# Mutating a minibinder against an Actinomycetes DNA-entry nuclease

The binder covered a largely helical surface of the DNA-entry nuclease from an Actinomycetes bacterium. Along it, glycines, serines and an exposed isoleucine lay among positively charged side chains, with tyrosines contributed by a neighboring loop and strand.

Target sequence: MGLSKTRYPAVRRHWEAAIANGWPRVLTVHRAGAERRRSMLLAGMPTRPGMDRDEYPMAMARTSVKADVAYVDSGQNRGAGSVQGIKLRRYCSGQRFKIVWY

Starting minibinder, 83 residues: SRRFQELLDILGSAIGKSQQRIEERGGENAEDVREEVGEEAAEEIRELLDEESAEEAIALIRDFLRDPDADIEEAVDRLEALV

Every structure and binding outcome described here came from computation, and none from experiment. Each round mutated the parent, meaning the best binder up to that point.

## Helix 1 and its neighbors

Round 1 combined L8Y, I15V and E44D. In binder helix 1, Leu8 lay against target Ile86 and Lys87, and Ile15 against target Ser82, while Glu44 in helix 2 formed a salt bridge with target Arg7. Predicted binding was weaker, and the variant could not be placed reliably. A bulky tyrosine may have fitted the leucine's site poorly, although its effect was not isolated.

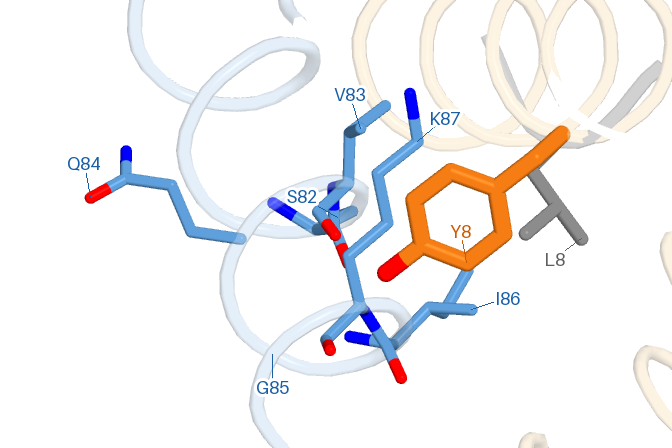
L8Y overlaid on the parent's pose near target Ile86 and Lys87, with the old side chain gray, the new one orange and target residues blue. These views use one predicted model apiece and draw its polar contacts as dashes; the text counts only contacts that most of the models share.

Round 2 paired K17R with E44D. Binder Lys17 had grazed target Gly75, and Glu44 had bridged to target Arg7. Predicted affinity was higher, and this variant became the parent. Asp44 kept the salt bridge, while Arg17 brought a like charge near the same arginine. Binder Asp9 gained contacts with target Ser4 and Tyr8, and binder Ile10 with target Arg7. The shorter acid may have positioned Arg7 more favorably, but neither mutation was tested alone.

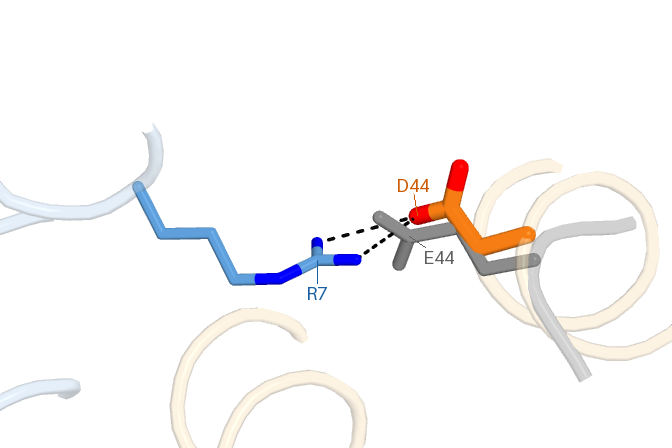
E44D beside target Arg7.

Round 3 made F64Y in binder helix 3, where the phenylalanine had no consistent target contact. Predicted affinity fell. The tyrosine had none either, and binder Ile10 lost its packing against target Arg7. The contacts did not explain how this distant mutation acted.

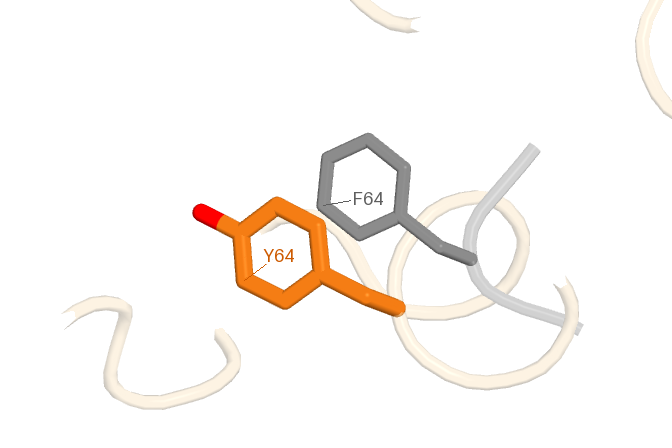
F64Y, with no target residue near enough to draw.

## The charged edges of the site

Round 4 introduced E6R, E23R and D77G. Binder Glu6 had rested on target Tyr102, Glu23 had formed a salt bridge with target Arg78, and Asp77 had brushed target Arg89. Predicted binding was much weaker, with no dependable bound arrangement. Removing three acids and adding two arginines probably worked against this positively charged surface.

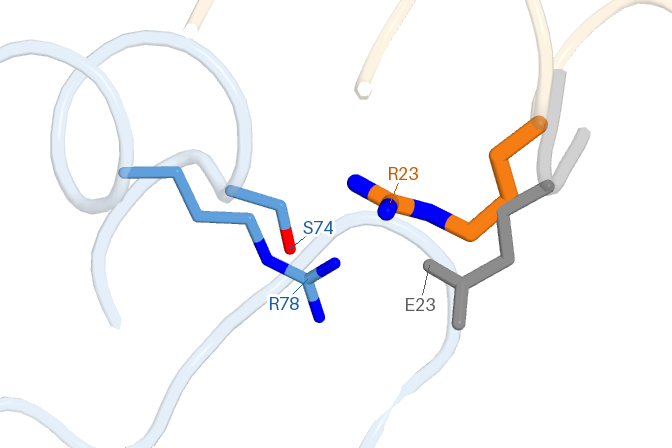
E23R near target Ser74 and Arg78.

Round 5 tested E23D alone, shortening the acid that paired with target Arg78. Predicted affinity dropped sharply, and the binder's placement became uncertain. Because the charge was unchanged, the result suggested that the salt bridge needed the reach of glutamate.

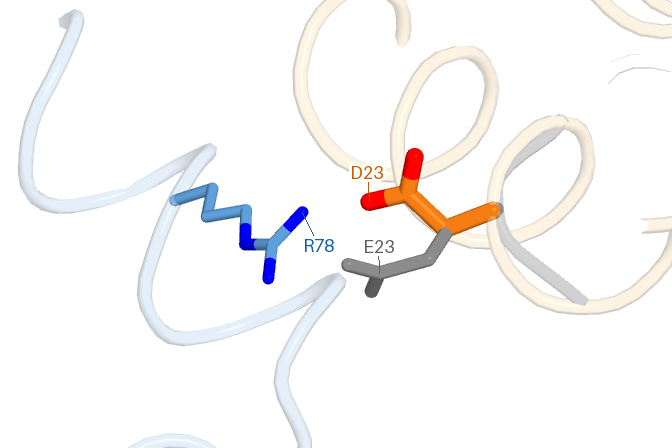
E23D overlaid on the parent's pose beside target Arg78.

In round 6, D44H replaced the binder's salt-bridge partner for target Arg7. The variant had lower predicted affinity and no clearly defined binding mode. Histidine is mostly neutral at physiological pH, so the loss of charge pairing was a likely cause.

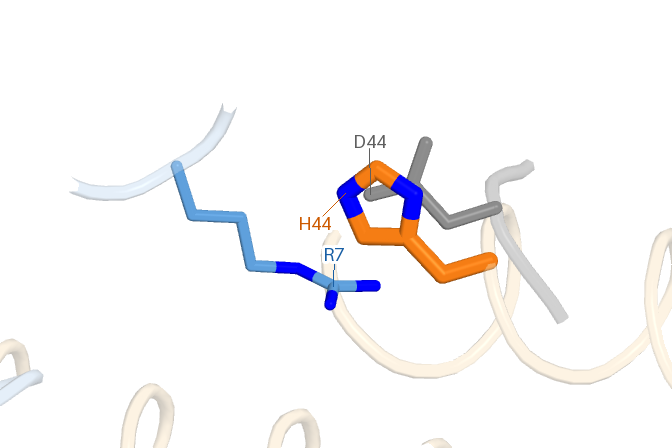
D44H beside target Arg7.

Round 7 combined E6Y, at the glutamate touching target Tyr102, with D44W, at the aspartate paired with target Arg7. Binding was predicted to be weaker. Each aromatic ring packed against its predecessor's partner, and binder Leu11 and Asp77 gained contacts with target Ile86 and Arg90, respectively. However, binder Asp9 lost its hold on target Ser4 and Tyr8. The new contacts apparently did not offset that loss and the missing bridge to Arg7.

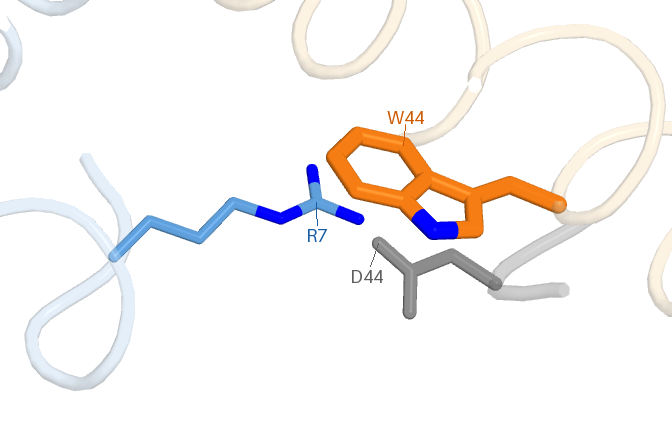
D44W beside target Arg7.

Round 8 made R2S near the binder's amino terminus, where the arginine only skimmed target Tyr102. Predicted binding weakened greatly, and no reliable complex emerged. So marginal a contact did not account for the size of the effect.

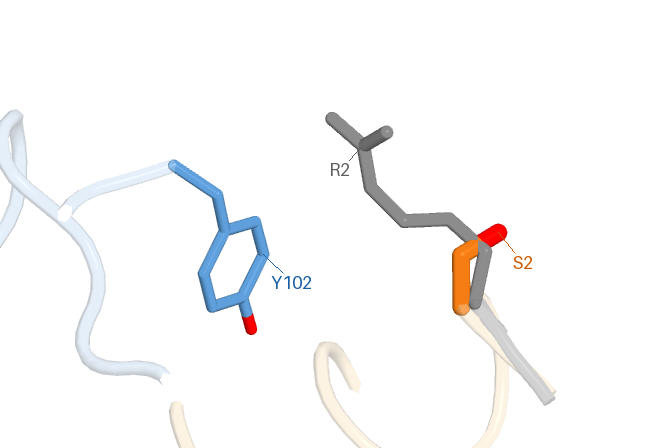
R2S overlaid on the parent's pose near target Tyr102.

In round 9, Q19D replaced a glutamine that lay against target Arg78. Predicted affinity was far lower, and the binding mode was unresolved. Although an acid can pair with arginine, aspartate may have been too short to reproduce the packing, and it also tends to destabilize the middle of a helix.

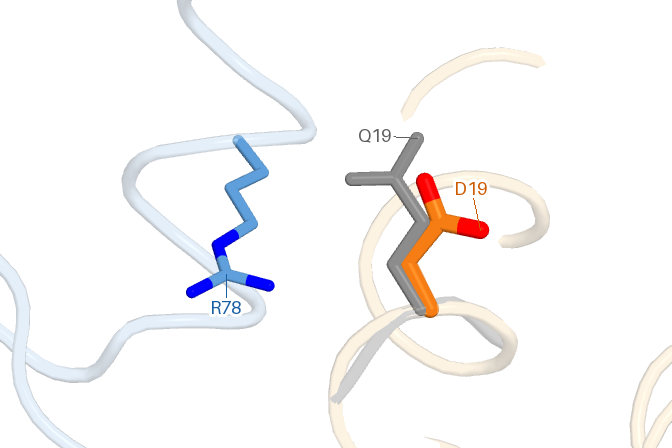
Q19D overlaid on the parent's pose beside target Arg78.

Round 10 placed D77Y in binder helix 4, at the aspartate lightly touching target Arg89. The result was much weaker predicted binding, without a trustworthy placement. Negative charge near target Arg89 and Arg90 may have mattered even without close pairing, or the ring may have been too large.

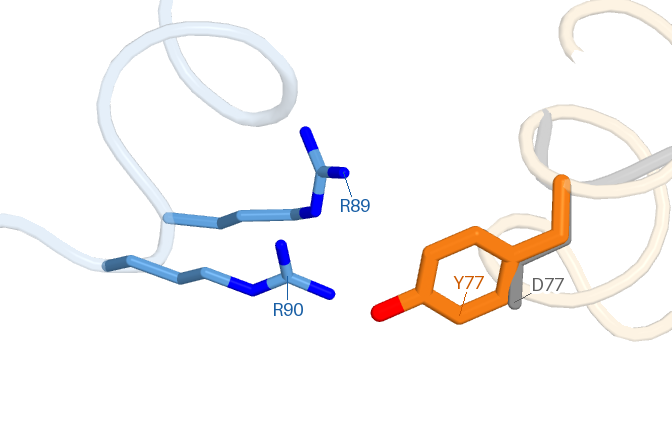
D77Y overlaid on the parent's pose near target Arg89 and Arg90.

Round 11 joined R17E to E23G. Binder Arg17 had sat near the like charge of target Arg7, and Glu23 had bridged to target Arg78. Predicted affinity declined. Glu17 only grazed target Gly75, and Gly23 made no lasting contact. Binder Leu11 and Gln20 gained some packing, whereas binder Asp9, Ile10 and Gln19 lost some. Losing the salt bridge plausibly outweighed any relief of repulsion.

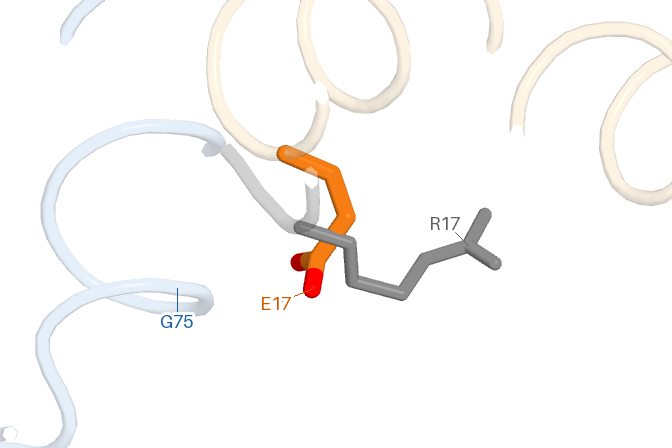
R17E near target Gly75.

## The surface around target Ile86 and Lys87

Round 12 made E73F in binder helix 4, where the glutamate had both packed against target Arg89 and formed a salt bridge with it. Predicted binding was much stronger, and the mutation was carried forward. Phe73 lay against target Ile86 and Arg89, while binder Asp77 took over the salt bridge. Helix 1 lost some contacts, though its Asp9 gained packing against target Arg7. The ring probably buried the exposed isoleucine and the arginine's nonpolar stem at little electrostatic cost, since another acid was available.

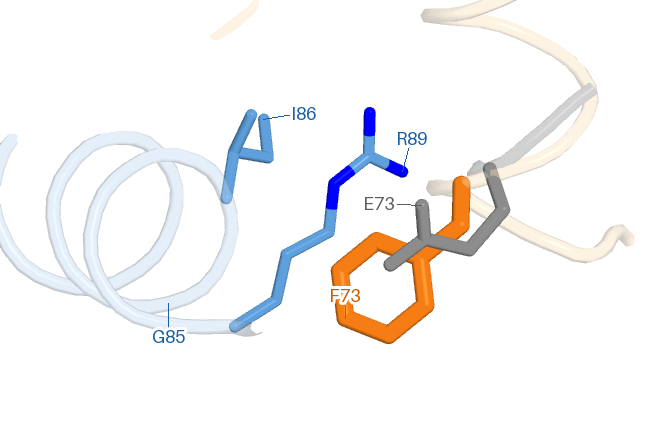
E73F with target Gly85, Ile86 and Arg89.

Round 13 combined Q5D, R17K and V76A. Binder Gln5 had hydrogen-bonded to target Lys87 and Tyr102, Arg17 had remained near target Arg7, and Val76 had touched target Ile86. Predicted affinity rose, and all three mutations passed into the new parent. Asp5 formed a salt bridge with target Lys87 and met target Tyr102 through packing and a backbone hydrogen bond. The restored Lys17 brushed target Gly75, and Ala76 still touched Ile86. Among other gains, binder Ser13 hydrogen-bonded to target Arg7. Both the added charge pair and reduced repulsion could have contributed, but their effects were not separated.

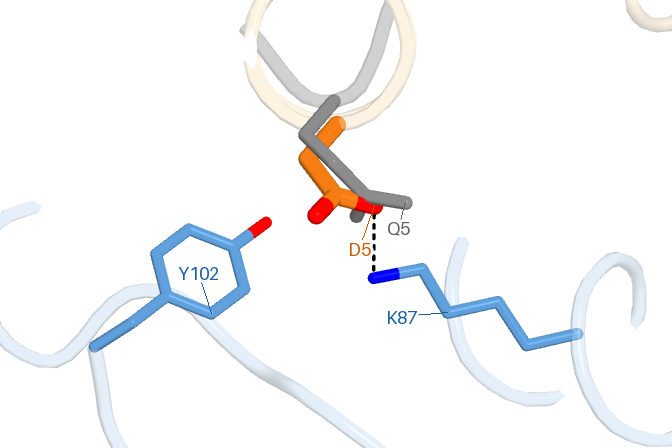
Q5D with target Lys87 and Tyr102.

Round 14 introduced Q19S, E23P and F73L. Binder Gln19 and Glu23 had both engaged target Arg78, and Phe73 had covered target Ile86 and Arg89. Predicted binding was weaker than the parent's. Ser19 still hydrogen-bonded to Arg78, but Pro23 had no stable contact. Leu73 retained the packing without the phenylalanine's backbone hydrogen bond to Arg89. The lost salt bridge, a proline within a helix and the smaller hydrophobic side chain were all possible causes.

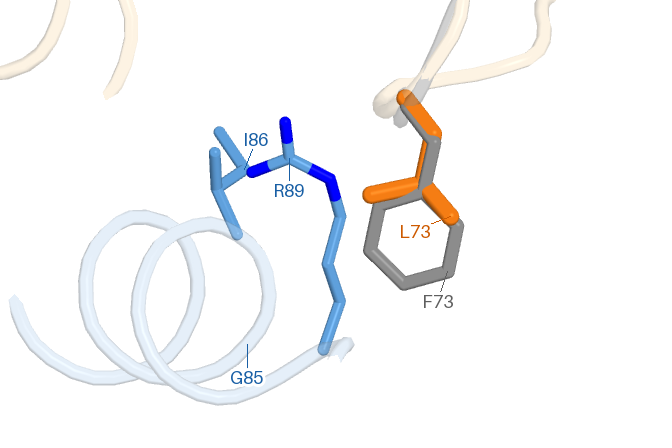
F73L with target Gly85, Ile86 and Arg89.

## The polar patch at target Arg7, Tyr8 and Tyr102

Round 15 paired D9L with I72Q. Binder Asp9 had packed against target Ser4 and Arg7 and hydrogen-bonded with target Tyr8 and Tyr102, while binder Ile72 had rested on target Ser82 and Ile86. Predicted affinity fell steeply, leaving no well-defined complex. Both mutations probably mismatched their surroundings, one putting a hydrocarbon into a polar site and the other an amide against an isoleucine.

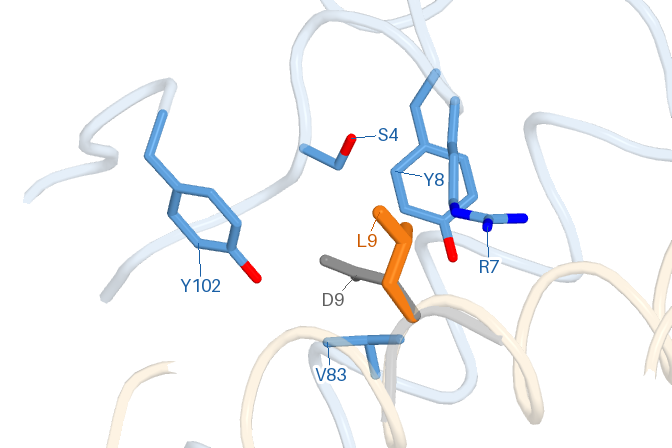
D9L overlaid on the parent's pose among target Ser4, Arg7, Tyr8 and Tyr102.

Round 16 made D9S, I15V and Q20N. Binder Asp9 had occupied the polar patch, and Ile15 had skimmed target Ser82. Binder Gln20 had touched target Gly75 and hydrogen-bonded to target Asp73, Ser74 and the Gly50 backbone. Binding was predicted to be far weaker. Ser9 kept only the backbone hydrogen bond with target Tyr8, Asn20 kept only the Gly75 contact, and Val15 remained marginal. The shorter polar residues seemed unable to sustain either hydrogen-bond network.

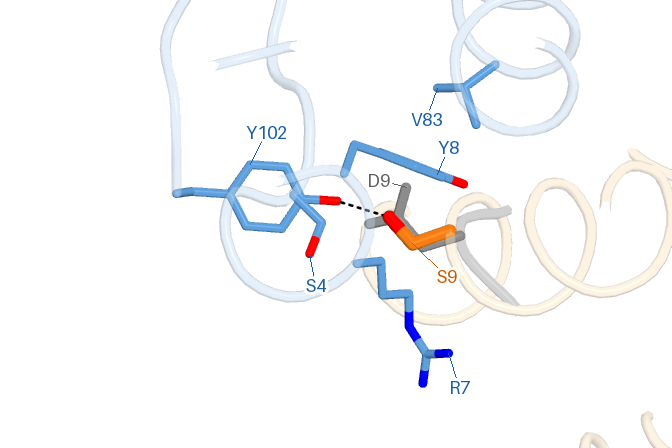
D9S among target Ser4, Arg7, Tyr8 and Tyr102.

Round 17 combined D9L with S13R, replacing the aspartate in the polar patch and the serine hydrogen-bonded to target Arg7. Much lower predicted affinity followed, and the binder could not be positioned with confidence. Removing an acid and adding a positive charge beside that arginine was probably unfavorable.

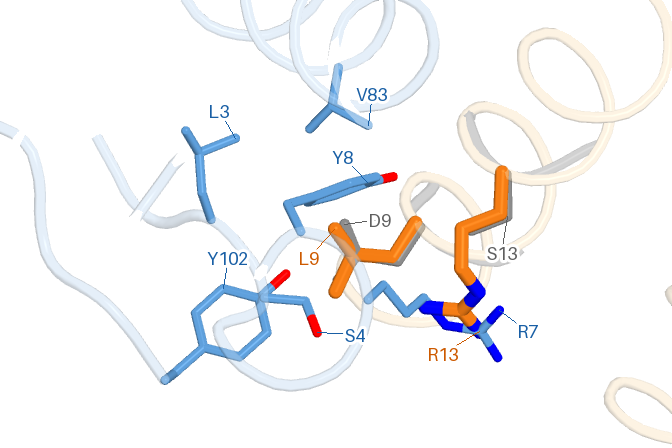
D9L and S13R overlaid on the parent's pose near target Ser4, Arg7, Tyr8 and Tyr102.

Round 18 tested D5S at the aspartate that bridged to target Lys87 and contacted target Tyr102. Predicted affinity was essentially unchanged, and the parent was retained. Ser5 hydrogen-bonded to Lys87 and preserved the Tyr102 contacts. Binder Glu6 and Asp9 gained hydrogen bonds, while binder Ser13 lost its bond to target Arg7. A small polar residue thus appeared sufficient at this position, even without a charge.

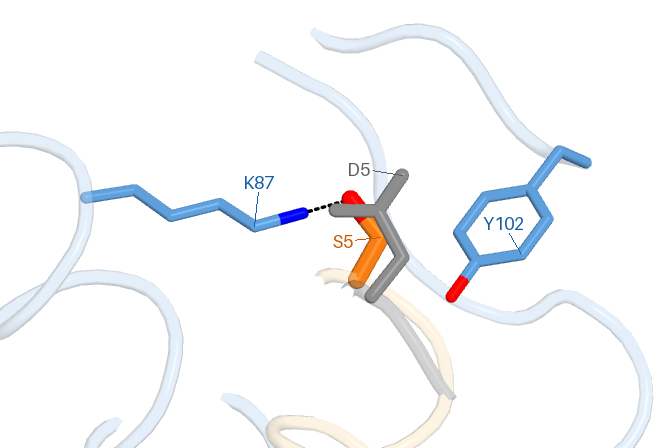
D5S with target Lys87 and Tyr102.

Round 19 made D9Q alone, at the aspartate contacting target Ser4, Arg7, Tyr8 and Tyr102. Predicted binding was much weaker, and no credible bound structure was obtained. Glutamine can form hydrogen bonds but is longer and neutral, so this site likely depended on the compact shape of aspartate, its charge, or both.

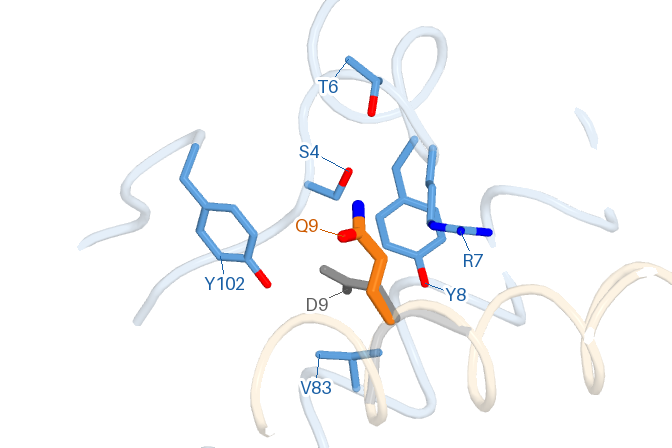
D9Q overlaid on the parent's pose among target Ser4, Arg7, Tyr8 and Tyr102.

## The whole interface

The best design came from round 13. It differed from the start by Q5D, E44D, E73F and V76A, and had much higher predicted affinity and a confidently modelled interface.

Final sequence: SRRFDELLDILGSAIGKSQQRIEERGGENAEDVREEVGEEAAEDIRELLDEESAEEAIALIRDFLRDPDADIFEAADRLEALV

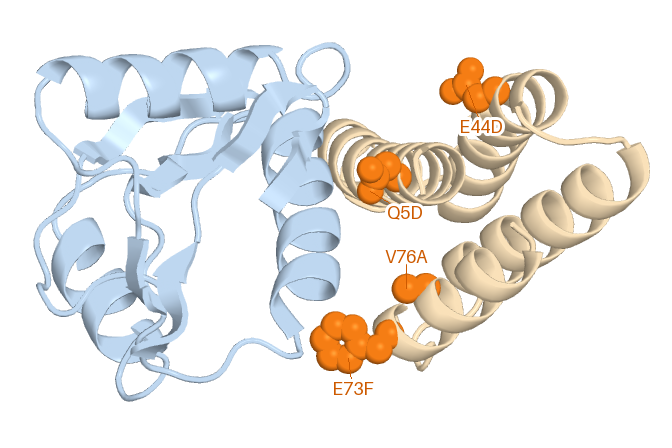
The final complex, with the target pale blue, the binder pale orange and side chains that differ from the start shown as orange spheres.

The predictions favored a binder that covered target Ile86 with nonpolar side chains and met the surrounding positive charges with acids or polar groups. Binder Leu8, Ile72, Phe73 and Ala76 supplied the nonpolar cover, with phenylalanine at position 73 giving the only gain traced to a single mutation. The preferred binder acids were Asp9 in the polar patch, Glu23 reaching target Arg78, Asp44 facing target Arg7 and Asp77 beside target Arg89. Glutamine suited binder positions 19 and 20, although position 20 was changed only in combination, and position 5 accepted either aspartate or serine opposite target Lys87.

The predictions disfavored replacing binder Asp9, shortening Glu23 or Gln19, and exchanging Asp44 or Asp77 for a ring. They also favored retaining binder Arg2 and Phe64, despite their having little or no contact with the target. Trading a salt bridge for an aromatic ring raised predicted affinity only where the ring reached a nonpolar target side chain and a neighboring acid took over the charge pair.